Modelled Substitutions in a Nanobody against a Panagrolaimid N-Acetyltransferase

The target is aralkylamine N-acetyltransferase from Panagrolaimidae, and the binder is a nanobody.

Target sequence: MADGEPFGEGLVIRKATDDDFQDILDFICEDFMINEPLTDALNGKRHEMEQLFIDLVKQGLSEPHLTYLVRSTNSNKVAALRLTGVLDRPHEPEELPHYESYTADVIAKLLSTLEHKTWDILPPNVSRLATWIIISVGKDFTRRGIAQKLVEYKLDEIKRAGCSGIVTEATASNSQKLFSKLGYTVLYEILHSDWKDKNDQVIFKCNDSTDRAQLNYISL

Starting nanobody, numbered sequentially from its first residue: QVQLVESGGGLVQAGGSLRLSCVVSGSDLSRYDPGWYRQAPGKQRELVAAILVERSAIYVDSVKGRFTISKDNAKKTVYLQMNSLKPEDTADYFCNLQKGRFGTPDVWGQGTQVTVSS

Computed backbone of the complex, before any changes:
């Protein structure tokens, strides 16, 4: 199979396959997770988060195979990831997830709560959407416009998969700014000050400026 | 409620083979994306193999070409064929079912022990 298309200086992009599973998981756990504000706020470690990320990568590697991986031509290192899934409007109410690790559990519940709002808010004729599960640019490759290129890459393929739009849970202020710039609509958001545990304590106190999680949407 | 029972573990010499089974009760196996995980003493549980939608499978690098995951929906059973076993494959082996984006419900078996002697 081809090595991929040029994707900026020293970079190639190609569709991820099952053979990329370990590289994708390692990139998420060793790069993305370290700088992700929710995980950072809880001082989350790989062993606490790994099962959640395994589940997400399994979704992103499933049909219709819309996940793309950017690699450095020099080192073959993963430089960026567009982990892409598909969401179909559920026929019945969906349960909130449960994970043994507290850190994974509370993050998954926040993401699932946002995701569930998609179908409460969007009109009934919207039945299939793509989702950016994880958009991440490796720390050594930032400030080159890679994230924007990724979320704009081959959108016609997403339409052909039957998706009428794209939703994503933007958990970091930088991704929130990116999606705003690209014309996404905020369908719903949860302020961290309103997201509390059963003891009425705020769960996420981020170390950066991030103070909310957003459900962002764009029609295709 | 969904329950999982693993079997087929045991002691085997390096280079040998074992076939693990995971019997699912309480639900239809066809609704899930199953996986096998293992946990060696003093180590974290790690993925070994999983079946994705449309019957493709993923494997961690250390077992590629040696292990094969499969399922039989009629028998409600998930299998892990383990060939060319190595001492580093020694671990408790667990099956897991995934439905939807976030591993829901979170369903695990009790595990079966595999010991590979040198």

Structures and outcomes alike are computed, not measured, so every effect on binding described here is a prediction.

The first variant carries p.Ile58Leu, made in the starting design, which serves as the initial reference, the term used throughout for the best design so far. Ile58 lies in CDR2 and packs against Asp18 and Phe21 on a helix of the target. Relative to the reference, the substitution makes the predicted interaction with the target neither stronger nor weaker, and the reference is retained. Leu58 rests on the same two target residues. The two side chains are similar in size and equally nonpolar, which probably explains the parity.

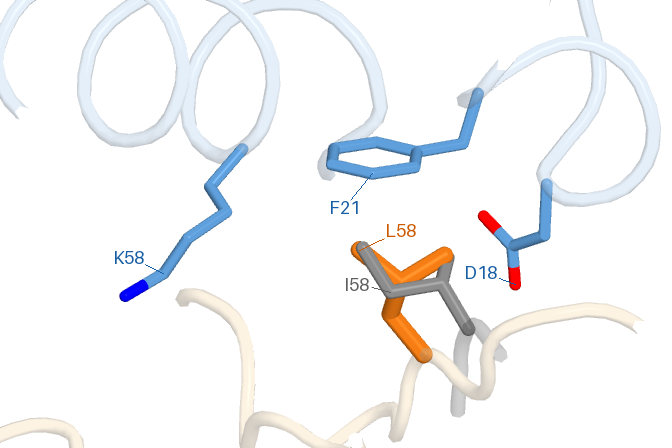
Close-up of p.Ile58Leu with target residues Asp18, Phe21 and Lys58; the old side chain is gray, the new one orange and the target's residues blue. Only one of the repeated predictions is pictured each time, with dashes for its possible hydrogen bonds; the discussion ignores those that don't recur across predictions.

The next variant combines p.Ala57Lys + p.Gln98Glu + p.Thr104Ala. In the reference, Ala57 in CDR2 lies only lightly against the target's Asp18. Gln98, in CDR3, packs on Asp55 and hydrogen-bonds to that residue's backbone and to Lys58. Thr104, also in CDR3, makes slight contact with the target's Pro97 and His98. Of the two, the better predicted binder of the target is the reference, by a large margin, and it stays in place. The model settles on no reliable pose for the variant, so no new contacts can be described. A glutamate at 98 would probably sit poorly beside the acidic Asp55, but the three substitutions are not separated here.

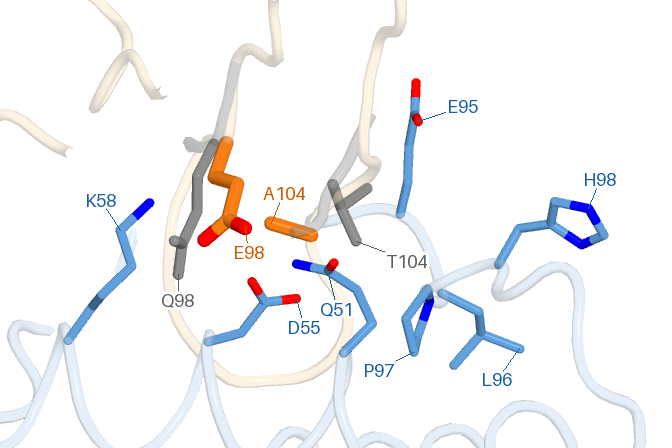
Close-up of p.Gln98Glu and p.Thr104Ala, laid onto the earlier design's pose, with target residues including Asp55, Lys58, Pro97 and His98.

The same CDR3 position is then changed alone, as p.Gln98Thr. The residue replaced is again the glutamine that touches Asp55 and Lys58. For this variant, predicted affinity for the target relative to the reference rises plainly, and the variant becomes the new reference. Thr98 keeps the hydrogen bond to Lys58 but gives up the contacts with Asp55. The smaller polar side chain seems to suit the site better, although a shorter list of contacts does not in itself explain a gain.

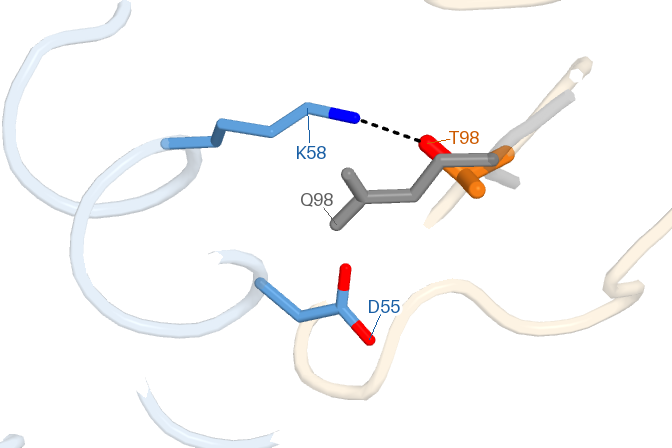
Close-up of p.Gln98Thr with target residues Asp55 and Lys58.

The following variant joins p.Pro34Ala + p.Ile58Leu + p.Pro105Ile. Pro34 in CDR1 and Pro105 in CDR3 have no steady contact with the target, while Ile58 now packs on Asp18, Phe21 and Lys58. Relative to the reference, the combination makes the predicted interaction with the target much stronger, and all three substitutions are carried forward. Leu58 keeps to Asp18 and Phe21 and reaches Leu61 in place of Lys58; Ala34 and Ile105 still make no steady contact. Elsewhere, Asp33 packs on Lys58, the Glu54 side chain hydrogen-bonds to the backbone of Glu63, and the backbone of Asp61 hydrogen-bonds to Gln22, while Ala50 loses its packing on Lys58 and Ser56 its hydrogen bond to Asp18. The leucine made no difference on its own in the starting design, so the gain may depend on the other two changes or on the combination; the contacts do not settle which.

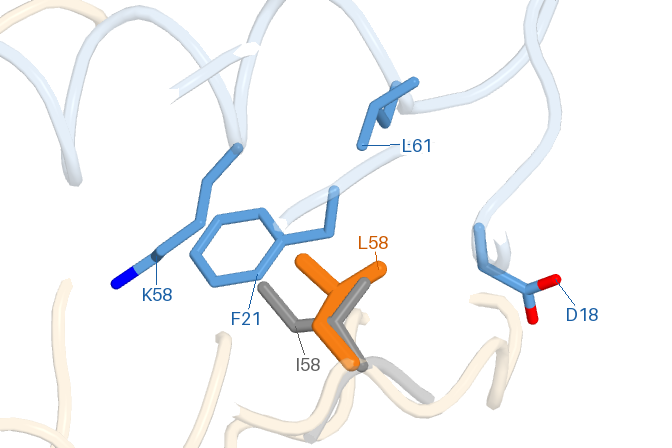
Close-up of p.Ile58Leu with target residues Asp18, Phe21, Lys58 and Leu61.

Next comes p.Arg31Lys + p.Ala57Lys + p.Thr98Glu. Arg31 in CDR1 has no steady contact with the target, Ala57 only grazes Asp18, and Thr98 hydrogen-bonds to Lys58. Of the two, the better predicted binder is the reference, by far, and it is kept. Glu98 forms a salt bridge with Lys58 and a hydrogen bond to Gln51, yet it also lies close to Asp55. Repulsion between these two acids may offset the new contacts. Neither new lysine gains a firm contact, but their share in the loss remains unknown.

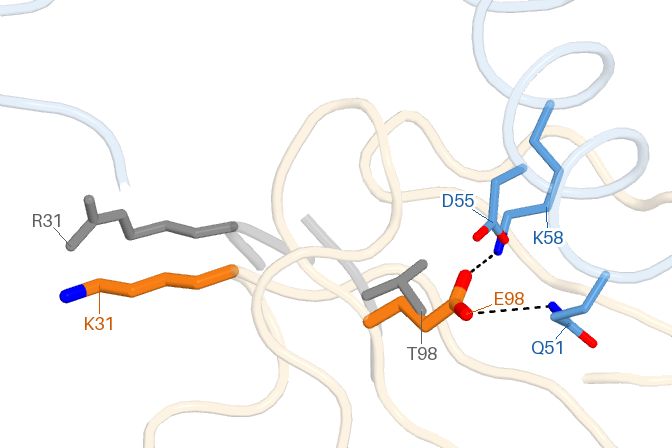
Close-up of p.Thr98Glu and p.Arg31Lys with target residues Gln51, Asp55 and Lys58.

The variant p.Leu58Trp + p.Gly103Ser alters both CDR2 and CDR3. Leu58 packs on Asp18, Phe21 and Leu61 of the target, and Gly103 lies lightly against Asp55 and Tyr99. For this variant, predicted affinity relative to the reference falls sharply, and the reference is unchanged. No trustworthy pose emerges, so the contacts of Trp58 and Ser103 are unknown. The bulk of tryptophan may be too great for the space that leucine fills, though the serine could also contribute.

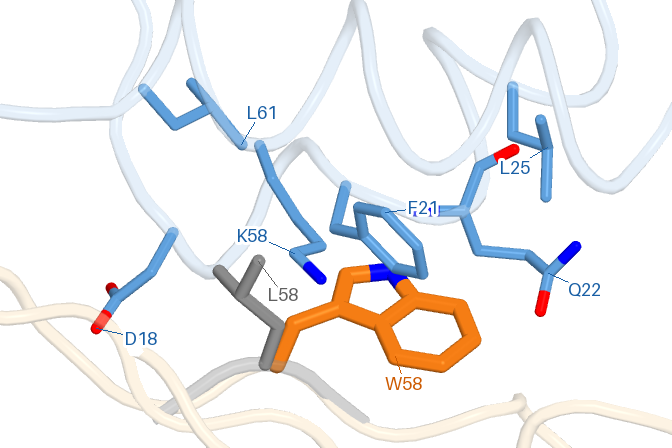
Close-up of p.Leu58Trp, laid onto the earlier design's pose, with target residues including Asp18, Phe21, Lys58 and Leu61.

Two neighbouring CDR3 residues change in p.Arg101Lys + p.Gly103Asp. Arg101 packs on Gln59 and Glu115 and forms salt bridges with Glu115 and Glu169, whereas Gly103 barely meets Asp55 and Tyr99. Relative to the reference, the pair makes the predicted interaction with the target much weaker, and neither substitution is adopted. Lys101 keeps the salt bridge with Glu115 but loses the one with Glu169, and Asp103 comes near Asp55. Phe102 also loses its backbone hydrogen bond to Tyr99. A lost charge pair and a new clash of like charges both plausibly weaken binding, in proportions that cannot be told.

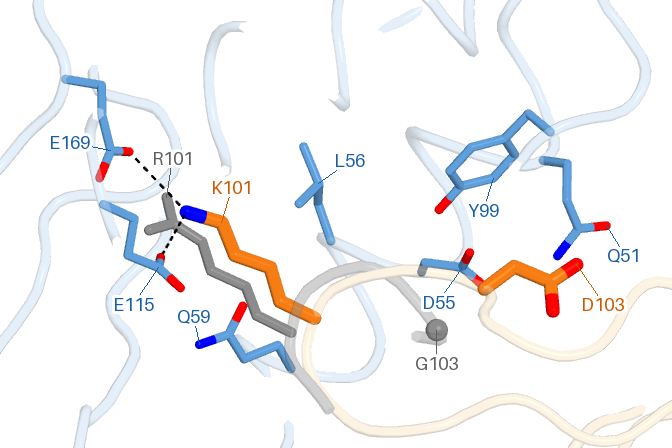
Close-up of p.Arg101Lys and p.Gly103Asp with target residues including Asp55, Gln59, Glu115 and Glu169.

A smaller change at 103 appears in p.Gly103Ala + p.Asp106Asn. Gly103 has the same light contact with Asp55 and Tyr99 as before, and Asp106, further along CDR3, has no steady contact. Of the two, the better predicted binder of the target is the variant, by a clear margin, and it becomes the reference. Ala103 touches the same residues just as lightly, and Asn106 remains without steady contact. Phe102 now also packs on Ala108, and Thr104 packs on Pro97 instead of Glu95. These shifts are modest and do not show which substitution matters.

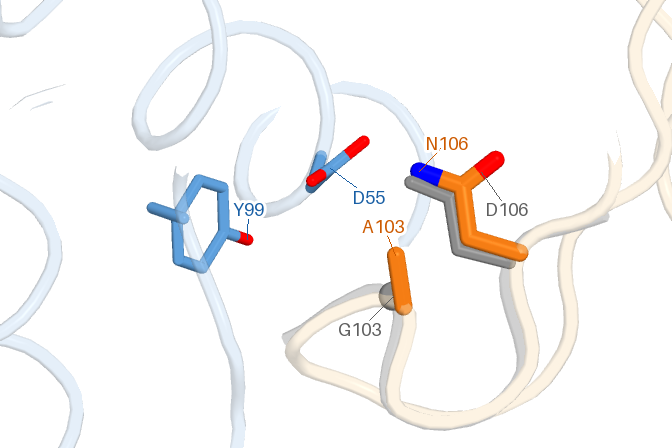
Close-up of p.Gly103Ala and p.Asp106Asn with target residues Asp55 and Tyr99.

The variant p.Glu54Tyr + p.Leu58Tyr + p.Phe102Leu replaces three residues that all touch the target. Glu54 packs on Ser62 and Glu63 and hydrogen-bonds to the backbone of Glu63. Leu58 packs on Asp18, Phe21, Lys58 and Leu61. Phe102 packs on Leu52, Leu56, Pro97, Ala108, Leu111 and Ser112, with a backbone hydrogen bond to Tyr99. Predicted affinity relative to the reference falls by a large amount, and the reference stands. The model offers no dependable pose. Leucine is smaller than phenylalanine and probably fills the mostly nonpolar site around Phe102 less well, but the tyrosines may be equally to blame.

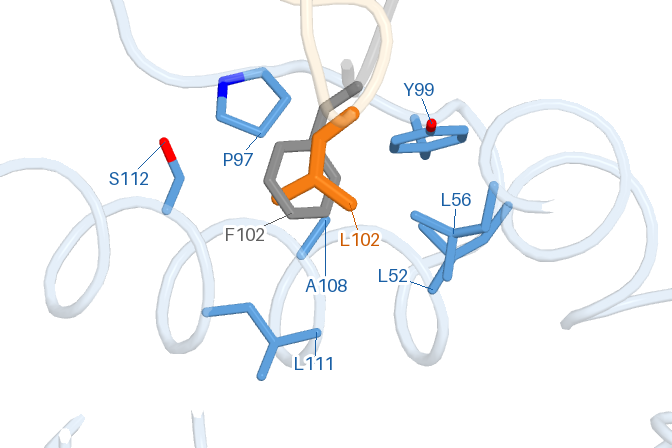
Close-up of p.Phe102Leu with target residues including Leu52, Leu56, Pro97, Ala108 and Leu111.

A single substitution, p.Arg101Glu, reverses the charge at the CDR3 arginine. Arg101 hydrogen-bonds to Gln59, packs on Gln59 and Glu115, and forms salt bridges with Glu115 and Glu169. Relative to the reference, the substitution makes the predicted interaction with the target far weaker, and the arginine is kept. No reliable pose is found. A glutamate facing two target glutamates would be expected to repel them, and here no other change shares the responsibility.

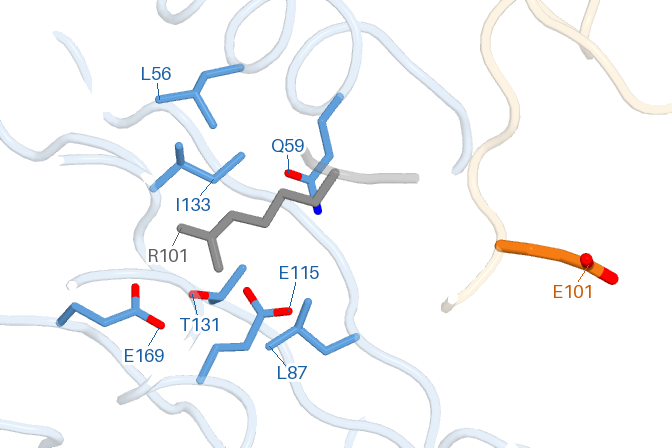
Close-up of p.Arg101Glu, laid onto the earlier design's pose, with target residues including Gln59, Glu115 and Glu169.

The next variant is p.Asp33Ser + p.Tyr59Arg + p.Thr104Ile. Asp33 in CDR1 packs on Lys58, Tyr59 in CDR2 lightly touches Phe21 and Gln22, and Thr104 packs on Pro97. Of the two, the reference is much the better predicted binder, and it remains. Ser33 and Arg59 have only faint contacts, with Lys58 and Phe21 respectively, while Ile104 packs on Glu94 and Glu95. Lys64 loses its salt bridge with Asp19, and Leu58 its packing on Leu61. A nonpolar isoleucine against two acids is probably a poor match, though the loss cannot be assigned to one substitution.

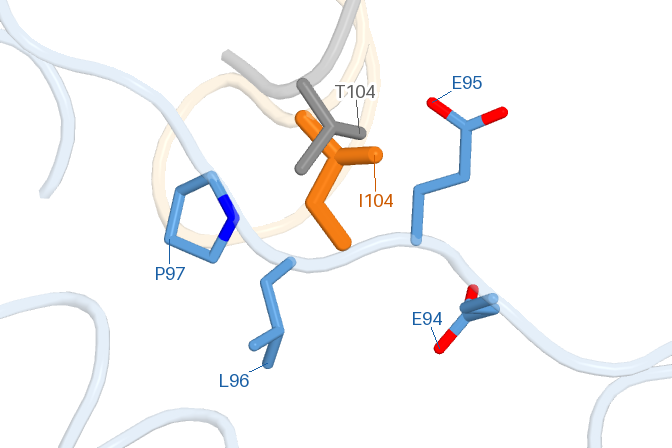
Close-up of p.Thr104Ile with target residues Glu94, Glu95, Leu96 and Pro97.

CDR2 alone is altered in p.Ala50Glu + p.Leu58Tyr. Ala50 only brushes Lys58, while Leu58 packs on Asp18, Phe21, Lys58 and Leu61. For this variant, predicted affinity falls far below that of the reference, which is retained. Again no credible pose is obtained. Tyrosine is larger and more polar than leucine and may fit this site badly, but the glutamate at 50 comes with it and its effect is not isolated.

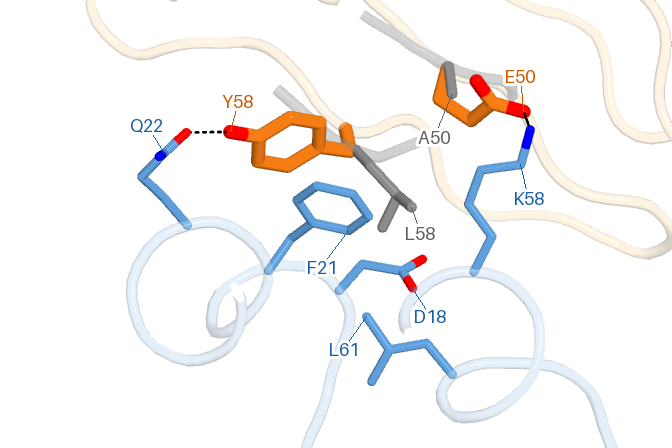
Close-up of p.Leu58Tyr and p.Ala50Glu with target residues including Asp18, Phe21, Lys58 and Leu61.

The substitution p.Thr104Lys is made alone. Thr104 packs on Pro97 in a loop of the target. Relative to the reference, it makes the predicted interaction with the target neither stronger nor weaker, and the threonine stays. Lys104 forms a salt bridge with Glu94 but no longer packs on Pro97, and Arg101 loses its packing on Glu115. The added charge pair is perhaps balanced by these losses.

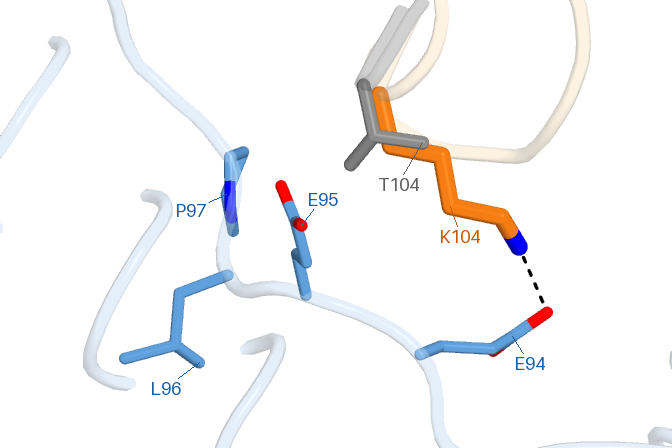
Close-up of p.Thr104Lys with target residues Glu94, Glu95, Leu96 and Pro97.

Another single change, p.Ser56Tyr, falls in CDR2, where Ser56 makes only slight contact with Asp18 and His65. Of the two, the better predicted binder of the target is the reference, plainly, and the serine is kept. Tyr56 packs on Thr17, Asp18 and His65, more contact than serine had, so the contacts do not account for the loss.

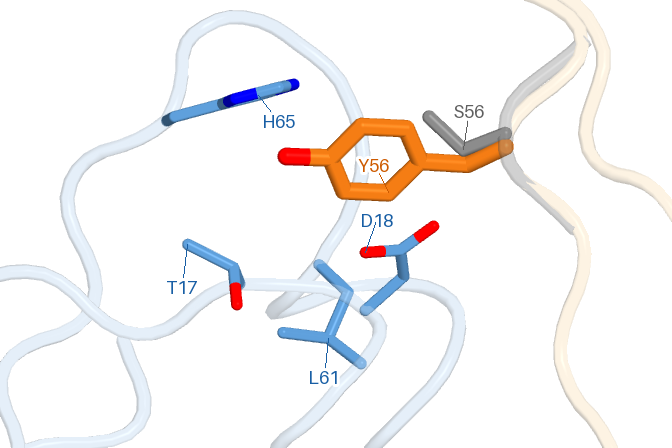
Close-up of p.Ser56Tyr with target residues Thr17, Asp18, Leu61 and His65.

The variant p.Asp33Ser + p.Phe102Arg returns to two earlier positions. Asp33 packs on Lys58; Phe102 packs on Leu52, Leu56, Pro97, Ala108, Leu111 and Ser112 and hydrogen-bonds through its backbone to Tyr99. Predicted affinity relative to the reference falls plainly, and neither substitution is kept. Ser33 hydrogen-bonds to Lys58. Arg102 keeps much of the packing, though not that on Leu56, and adds a hydrogen bond to Ser112 and salt bridges with Glu115 and Glu169, while Arg101 loses its own salt bridge with Glu169. A charged side chain among nonpolar residues probably costs more than its new pairs return, although the serine may add to the loss.

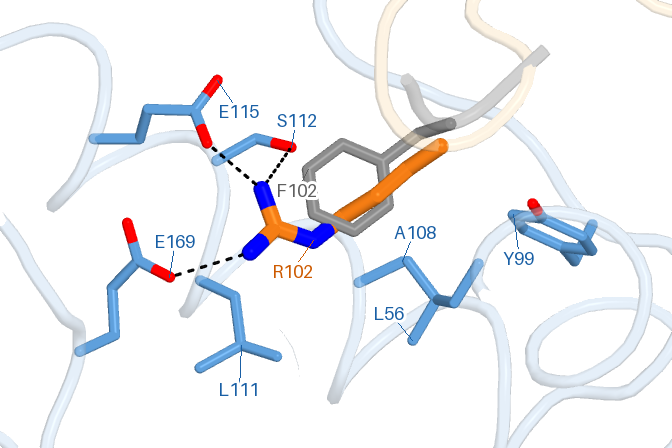
Close-up of p.Phe102Arg with target residues including Leu56, Ala108, Leu111, Glu115 and Glu169.

Three CDR3 residues change in p.Thr98Val + p.Phe102Leu + p.Thr104Tyr. Thr98 hydrogen-bonds to Lys58, Phe102 occupies the site just described, and Thr104 packs on Pro97. Relative to the reference, the combination makes the predicted interaction with the target much weaker, and the reference is unchanged. Val98 only skims Asp55 and Lys58. Leu102 retains packing on Leu56, Pro97 and Ser112 but loses Leu52, Ala108, Leu111 and the backbone hydrogen bond to Tyr99. Tyr104 gains packing on Glu94, Glu95, Leu96 and Pro97 and hydrogen bonds to Ser112 and His116. The smaller leucine probably leaves the site underfilled, a loss that the tyrosine's contacts do not appear to repay.

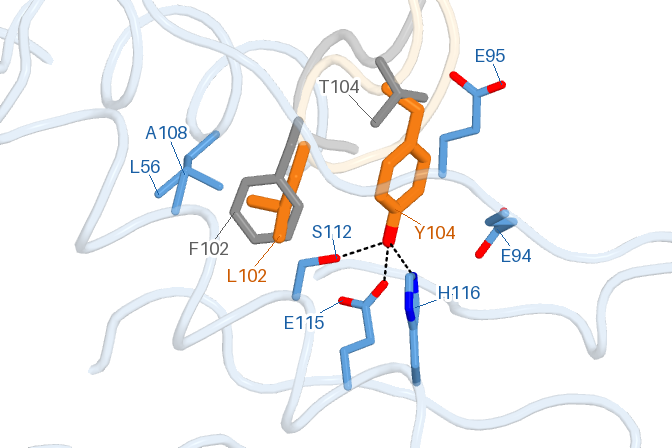
Close-up of p.Phe102Leu and p.Thr104Tyr with target residues including Leu56, Glu94, Glu95, Ser112 and His116.

The best design overall is therefore the reference set by p.Gly103Ala + p.Asp106Asn, which also carries p.Pro34Ala, p.Ile58Leu, p.Gln98Thr and p.Pro105Ile. It is predicted to bind far better than the starting design.

Final nanobody: QVQLVESGGGLVQAGGSLRLSCVVSGSDLSRYDAGWYRQAPGKQRELVAAILVERSALYVDSVKGRFTISKDNAKKTVYLQMNSLKPEDTADYFCNLTKGRFATINVWGQGTQVTVSS

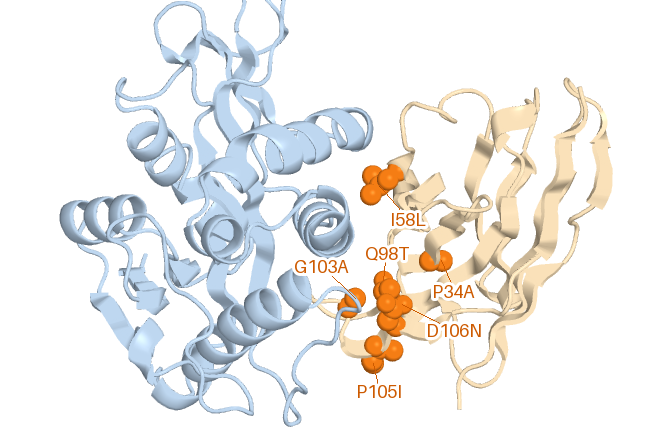
The whole final complex, with the target pale blue, the binder pale orange and the side chains that differ from the start shown as orange spheres.

Taken together, the predictions favor a binder that matches a mixed surface of nonpolar and charged residues. At 101 they favor arginine, which pairs with the target's Glu115 and Glu169; an acid there is strongly disfavored, and lysine does poorly in the one combination that contains it. At 102 they favor a large aromatic side chain against Leu52, Leu56, Pro97, Ala108 and Leu111, since leucine and arginine appear only in weaker variants, always with other changes. Position 58 suits a medium-sized nonpolar residue: isoleucine and leucine rank alike in the starting design, whereas tryptophan and tyrosine occur only in much weaker combinations. At 98, a small polar threonine beside Lys58 is preferred to glutamine, and glutamate near Asp55 is best avoided, though it is never tested alone. Position 103 appears to want a very small residue, with the same reservation. Threonine and lysine serve equally well at 104, and serine is preferred to tyrosine at 56. The unchanged framework residues Tyr37, Arg45, Leu47, Asp61 and Lys64 also contact the target in the final model, but their importance is untested.